# Editing a nanobody against a Marinimicrobia sorting domain protein

The target was a secretion system C-terminal sorting domain-containing protein from a Marinimicrobia bacterium, or possibly one domain of it.

Target sequence: MYKPATQSKPAQFTIPQTEFVTVKVYNIVGHEITTLINDELFTGNYSIKWDGRHQPSGLYFMQIESGSFSKTRKMVLIK

Starting nanobody (VHH) sequence: DVQLQESGGGSVQAGGSLTLSCTASGLVVSIYSMGWYRQAPGKERELIATIFAKGGILYKDSVQGRFIITRDNTGDNTKSTVTLQMNRLKPEDTAVYYCNTKNAVTGVNTWGQGTRVTVSS

Folding the sequences together gives this model.
Amino acid sequence: MYKPATQSKPAQFTIPQTEFVTVKVYNIVGHEITTLINDELFTGNYSIKWDGRHQPSGLYFMQIESGSFSKTRKMVLIK
Amino acid sequence: DVQLQESGGGSVQAGGSLTLSCTASGLVVSIYSMGWYRQAPGKERELIATIFAKGGILYKDSVQGRFIITRDNTGDNTKSTVTLQMNRLKPEDTAVYYCNTKNAVTGVNTWGQGTRVTVSS
């Protein structure tokens, strides 16, 4: 049974001091689909959502990187 | 070259809703992010919500689920309107809200004049 298309739950991350942040989305074979953020962010707690409406259903990975940390979140896009 | 026109704002009691709107012209929609920052007296300006040129949506965590940002591209690649629906407003949301556009290629920002939002308890 297929479920209707839904957005993945937002990814949360914390920036402890103003620093440069990149957020990229990759497909299952490791190809970069897009860069969502490539910018300085002020200190704060953030939630990010990827609008994958134009992508086929499947498994994707969001990579969040800043100066001192790296975080990867698996996302399943179901249409 | 980028022109911003802001509307919305005002005063509301806690638990209420307000909608902010910002129309940017003189830009190429596919390379600009748009969103809002806010600044309360004595505090630094902070990002509230942004839609990036490639479709990522970033929220300050404390507004996630209460604020909804949307972008309307009606086929005119030189204009874009973003709307911030602010629900379940709290007194700590009181601030001046600034529309912002950023060229994702050059990094250049354009700022609106600011729209006051006051939430009373």

Residues are numbered sequentially along each chain, not by an antibody scheme. Every judgment of binding came from a prediction, as did every structure, and nothing was measured.

The site lay mostly on the target's β-strands and included hydrophobic L36, I37, Y46 and I48 and acidic D39. The nanobody's CDR2 paired with the target backbone at S47 and K49, with further contacts from its framework and CDR3. Each round edited the running best, initially the starting design.

1. G55L put leucine in place of a CDR2 glycine that only grazed target K49 and D51. The variant ranked worse and could not be placed reliably on the target. The glycine's sparse contacts did not explain the loss.

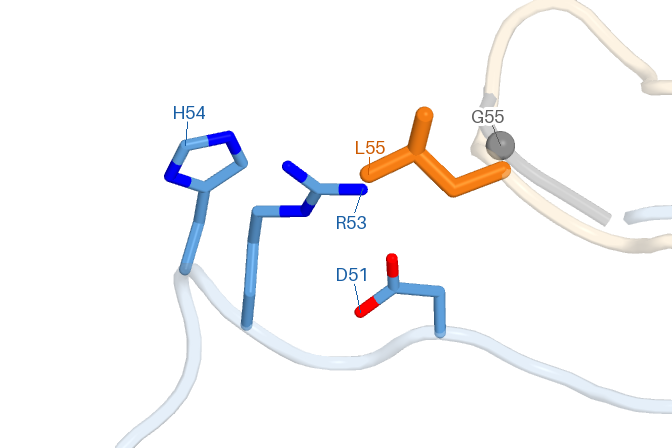
Binder edit G55L near target D51, R53 and H54, with the old residue in gray, the new in orange and target residues in blue. These views use one predicted model apiece and draw its polar contacts as dashes; a bond that most other predictions lack is treated as absent in the text.

2. F52G removed a CDR2 ring that rested on target L36 and I37. The calculation disfavored it, and no dependable binding geometry emerged. The ring probably covered these hydrophobic side chains, which glycine cannot do.

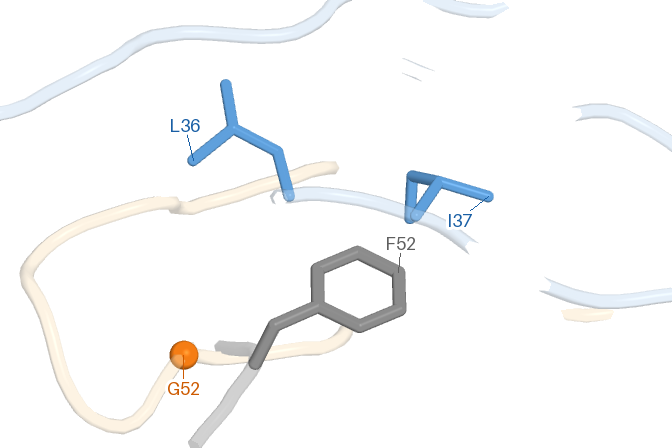
Binder edit F52G beside target L36 and I37.

3. K102M replaced the CDR3 lysine that lay against target D39 and formed a salt bridge with it. This was predicted to destabilize the complex greatly, leaving the nanobody's position uncertain. Methionine is similar in length but neutral, which suggested that the charge mattered.

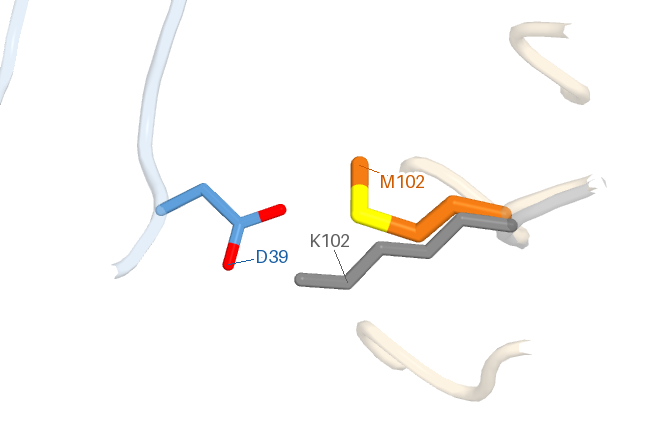
Binder edit K102M, overlaid on the earlier design's pose, with target D39.

4. F52V exchanged the ring against target L36 and I37 for a small, branched side chain. It ranked far worse, with no convincing docked arrangement. Hydrophobicity without the ring's reach seemed insufficient, although why valine fared worse than glycine was unclear.

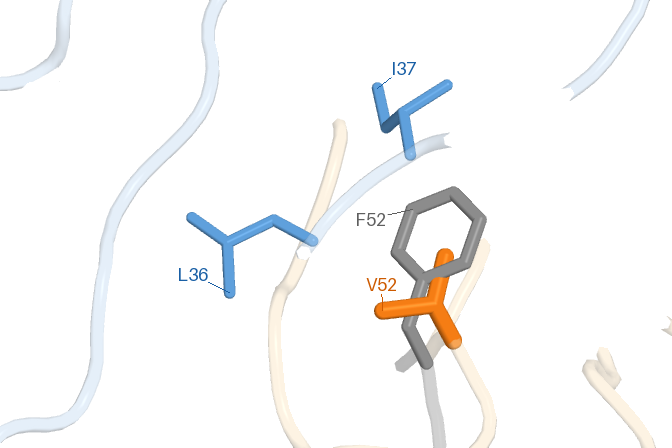
Binder edit F52V with target L36 and I37.

5. K102Y substituted tyrosine for the lysine paired with target D39. The edit was strongly disfavored and gave no trustworthy model of the complex. Tyrosine can donate a hydrogen bond but has no positive charge, again pointing to the salt bridge.

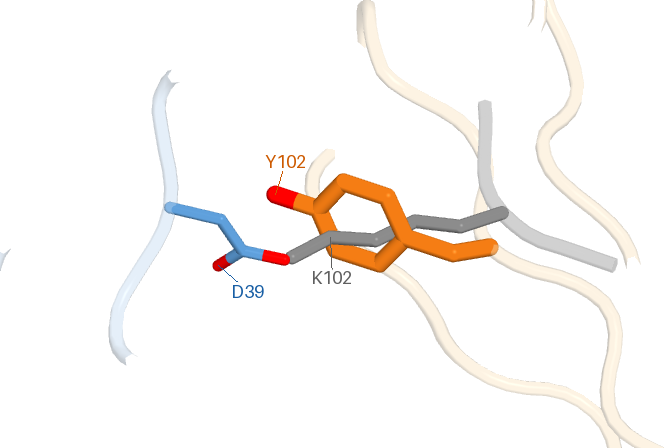
Binder edit K102Y next to target D39.

6. L58M altered the CDR2 leucine nestled among target F13, I37, L41, Y46 and I48. The design ranked worse, and its binding mode was unresolved. Branched leucine may have fitted this hydrophobic patch better than the longer, more flexible methionine.

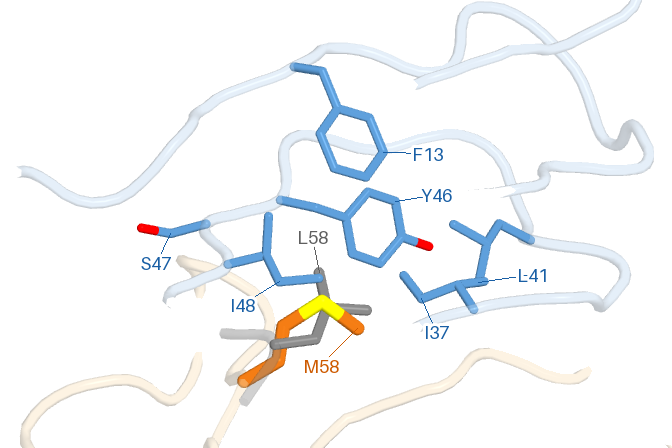
Binder edit L58M among target F13, I37, L41, Y46 and I48.

7. Y59S shortened a CDR2 residue whose backbone hydrogen-bonded to that of target S47. It was predicted to destabilize the complex, and no reliable placement was found. Serine can make the same backbone bond, so tyrosine perhaps contributed indirectly, by supporting the nanobody's own strand.

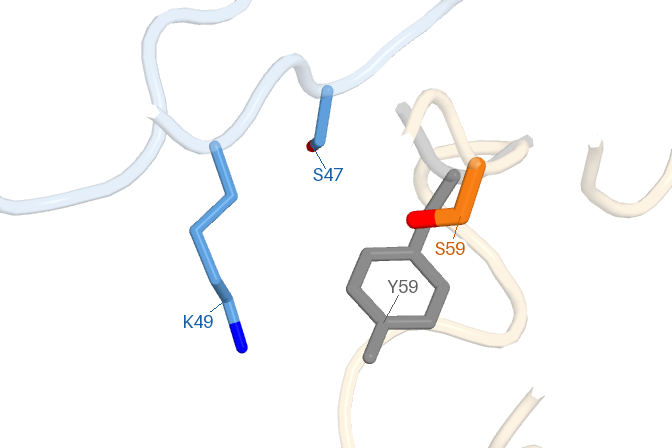
Binder edit Y59S near target S47 and K49.

8. I57Y introduced a ring at a CDR2 position that paired, backbone to backbone, with target K49. The variant ranked far better and became the running best. Y57 kept that hydrogen bond and also packed against K49, plausibly because a flat ring suits lysine's long hydrocarbon stem. The nanobody shifted: its Y37 gained a hydrogen bond to target D39, its E44 met target F42, and its F52 reached target I48. Binder L47, L58 and D61 lost, respectively, packing with target Y46, packing with L41 and a hydrogen bond to Q12. The gain may have reflected this wider rearrangement too.

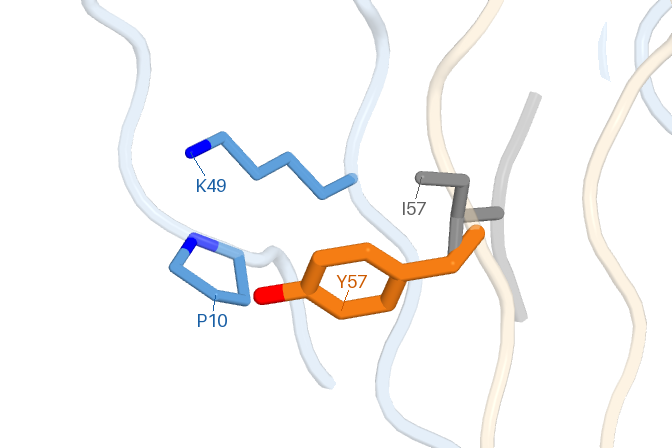
Binder edit I57Y with target P10 and K49.

9. Y57L replaced the new tyrosine, which lay along target K49 and bonded to its backbone. The calculation strongly disfavored the change. Leucine retained both interactions, but the contacts recently gained by binder Y37, E44 and F52 vanished, and some starting contacts returned. Since isoleucine and leucine both trailed tyrosine, the aromatic side chain probably helped seat the whole interface.

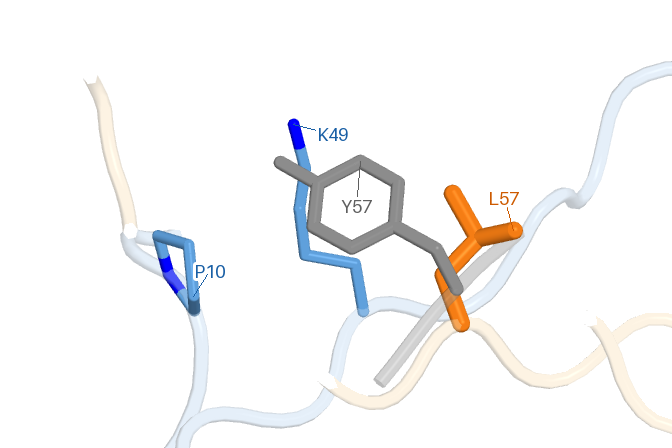
Binder edit Y57L with target P10 and K49.

10. F52Y added a hydroxyl to the ring that now touched target L36, I37 and I48. Predicted to stabilize the complex, it was carried forward with I57Y. Y52 packed against target I37 and D39 and hydrogen-bonded to D39, apparently suiting a spot where hydrophobic and acidic surfaces meet. The nanobody moved again: its G55 formed a backbone hydrogen bond with target D51, and its L47 and L58 regained target Y46 and L41. Binder Y37, E44 and K60 lost their links to target D39, F42 and T43, respectively.

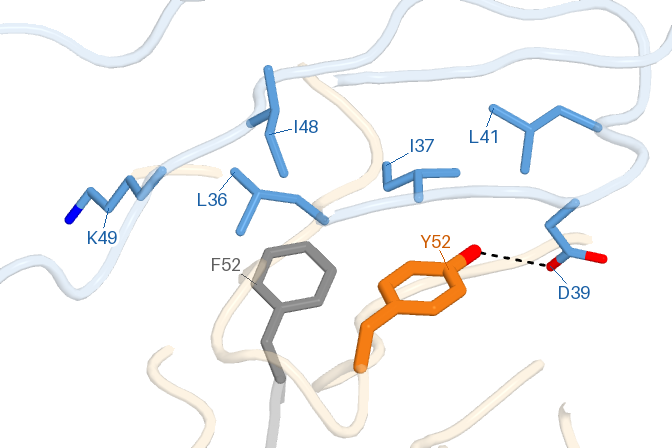
Binder edit F52Y among target L36, I37, D39 and I48.

11. G56A added a methyl group to a CDR2 glycine in marginal contact with target L36, I48 and K49. It ranked better and joined the running best. A56 settled against target L36, I37 and I48, probably filling a small hydrophobic gap. Elsewhere, binder Y37 and K54 gained packing with target F42 and L36, respectively.

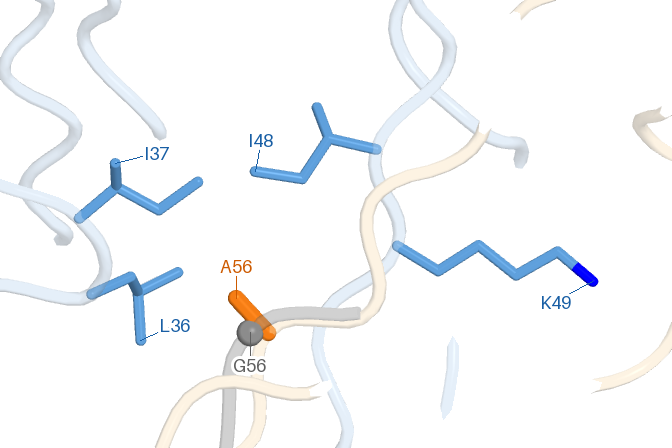
Binder edit G56A beside target L36, I37, I48 and K49.

12. Y52F removed the hydroxyl from the tyrosine that contacted target I37 and hydrogen-bonded to D39. This edit was disfavored by the calculation. Phenylalanine kept I37 but lost D39, and binder A56 also lost touch with target I37. The reversal supported a contribution from the hydroxyl even with A56 present.

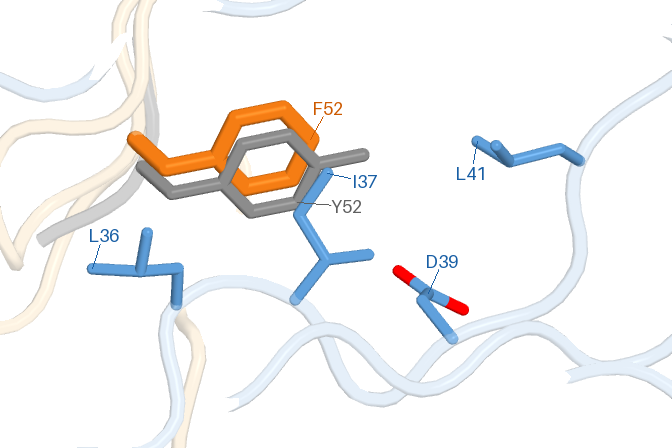
Binder edit Y52F near target L36, I37, D39 and L41.

13. A56K placed a long, charged side chain where alanine met target L36, I37 and I48. The result ranked far worse, without a well-defined complex. Lysine was probably too large for the space, and burying its charge would also be costly.

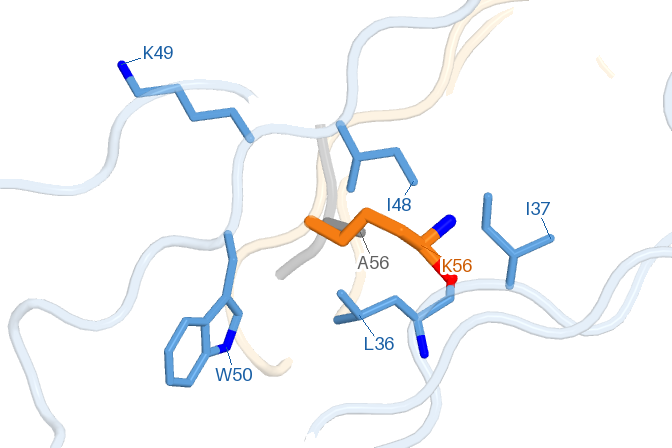
Binder edit A56K with target L36, I37, I48, K49 and W50.

14. G55L was tried again, now on a glycine with a backbone hydrogen bond to target D51. The ranking was essentially unchanged, and the running best kept glycine. Leucine preserved the bond and leaned on target D51 and R53, while binder L58 lost contact with target I37, changes that may have offset each other. The contrast with round 1 showed that an edit's predicted effect can depend on the surrounding design.

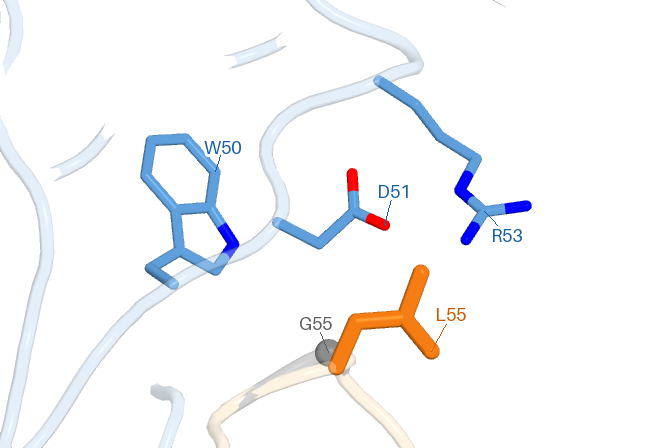
Binder edit G55L beside target W50, D51 and R53.

15. A56W swapped the methyl against target L36, I37 and I48 for a bulky indole. A large destabilization was predicted, and the nanobody had no clear docking position. With both lysine and tryptophan disfavored, limited room was the simplest explanation.

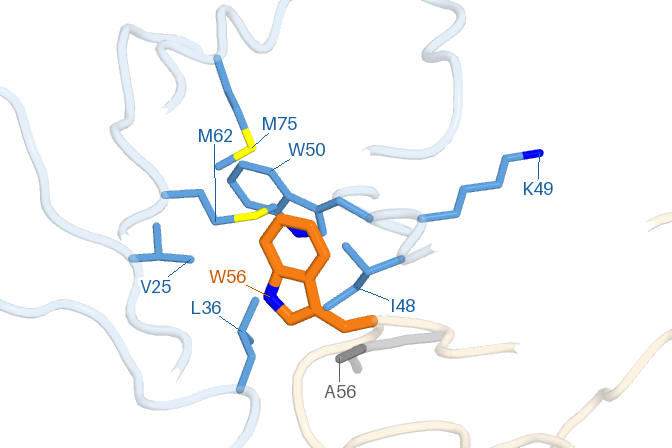
Binder edit A56W among target V25, L36, I48, W50, M62 and M75.

16. Y52K put lysine in place of the tyrosine that lay on target I37 and D39 and hydrogen-bonded to the latter. It ranked far worse. Lysine still touched I37 and formed a salt bridge with D39, although binder A56 lost its contact with target I37. A complementary charge apparently could not replace the ring's shape and rigidity.

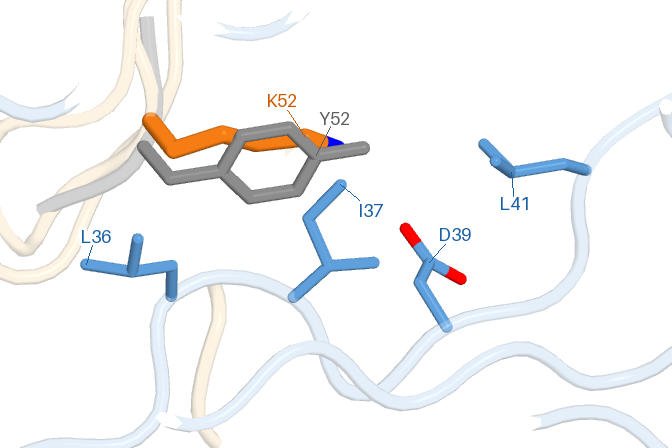
Binder edit Y52K near target L36, I37, D39 and L41.

17. Y32I changed a CDR1 tyrosine that hydrogen-bonded to the backbone of target N38 and rested on D39. The calculation showed no real preference, so tyrosine stayed. Isoleucine made no persistent target contact, suggesting that these interactions added little net stability in the model.

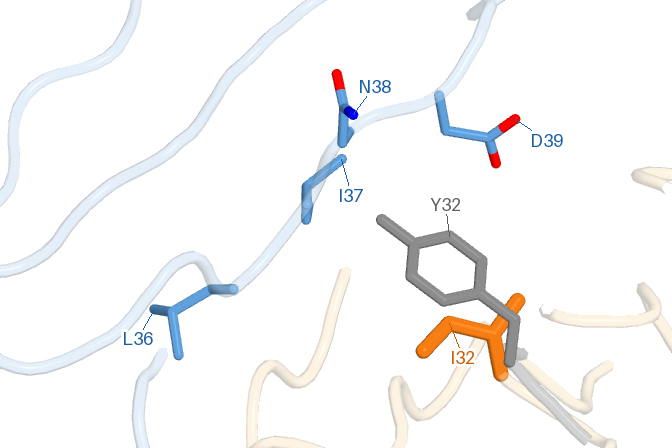
Binder edit Y32I with target L36, I37, N38 and D39.

The best design overall was F52Y+G56A+I57Y. It ranked far better than the start, and its interface was predicted with confidence.

Final sequence: DVQLQESGGGSVQAGGSLTLSCTASGLVVSIYSMGWYRQAPGKERELIATIYAKGAYLYKDSVQGRFIITRDNTGDNTKSTVTLQMNRLKPEDTAVYYCNTKNAVTGVNTWGQGTRVTVSS

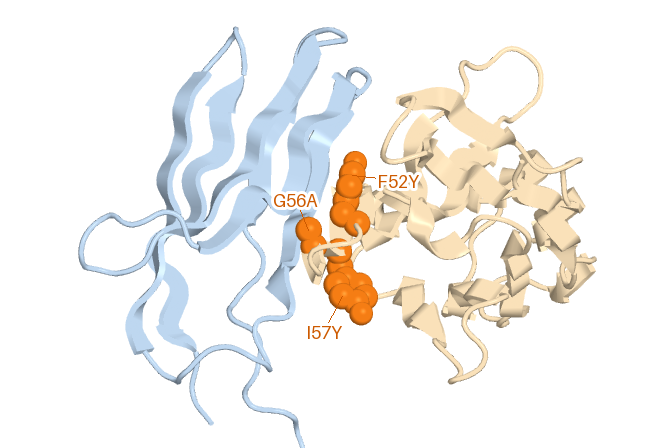
The whole final complex, with the target in pale blue, the binder in pale orange and the side chains changed by F52Y+G56A+I57Y as orange spheres.

Against this target, the predictions favored a CDR2 whose backbone at positions 55, 57 and 59 paired with target D51, K49 and S47, with framework D61 continuing the pairing at target N45. Among the binder side chains tried, they preferred tyrosine at 57 and 59, leucine at 58 on the hydrophobic patch, and a small alanine at 56 against target L36, I37 and I48. Target D39 was best served by a tyrosine at binder position 52, supplying both ring and hydroxyl, together with a positively charged lysine at 102.

The predictions argued against large residues at binder position 56, loss of the ring at 52, 57 or 59, methionine at 58, and neutral replacements at 102. Binder positions 32 and 55 each tolerated the substitution tried in the final design, though neither gained from it.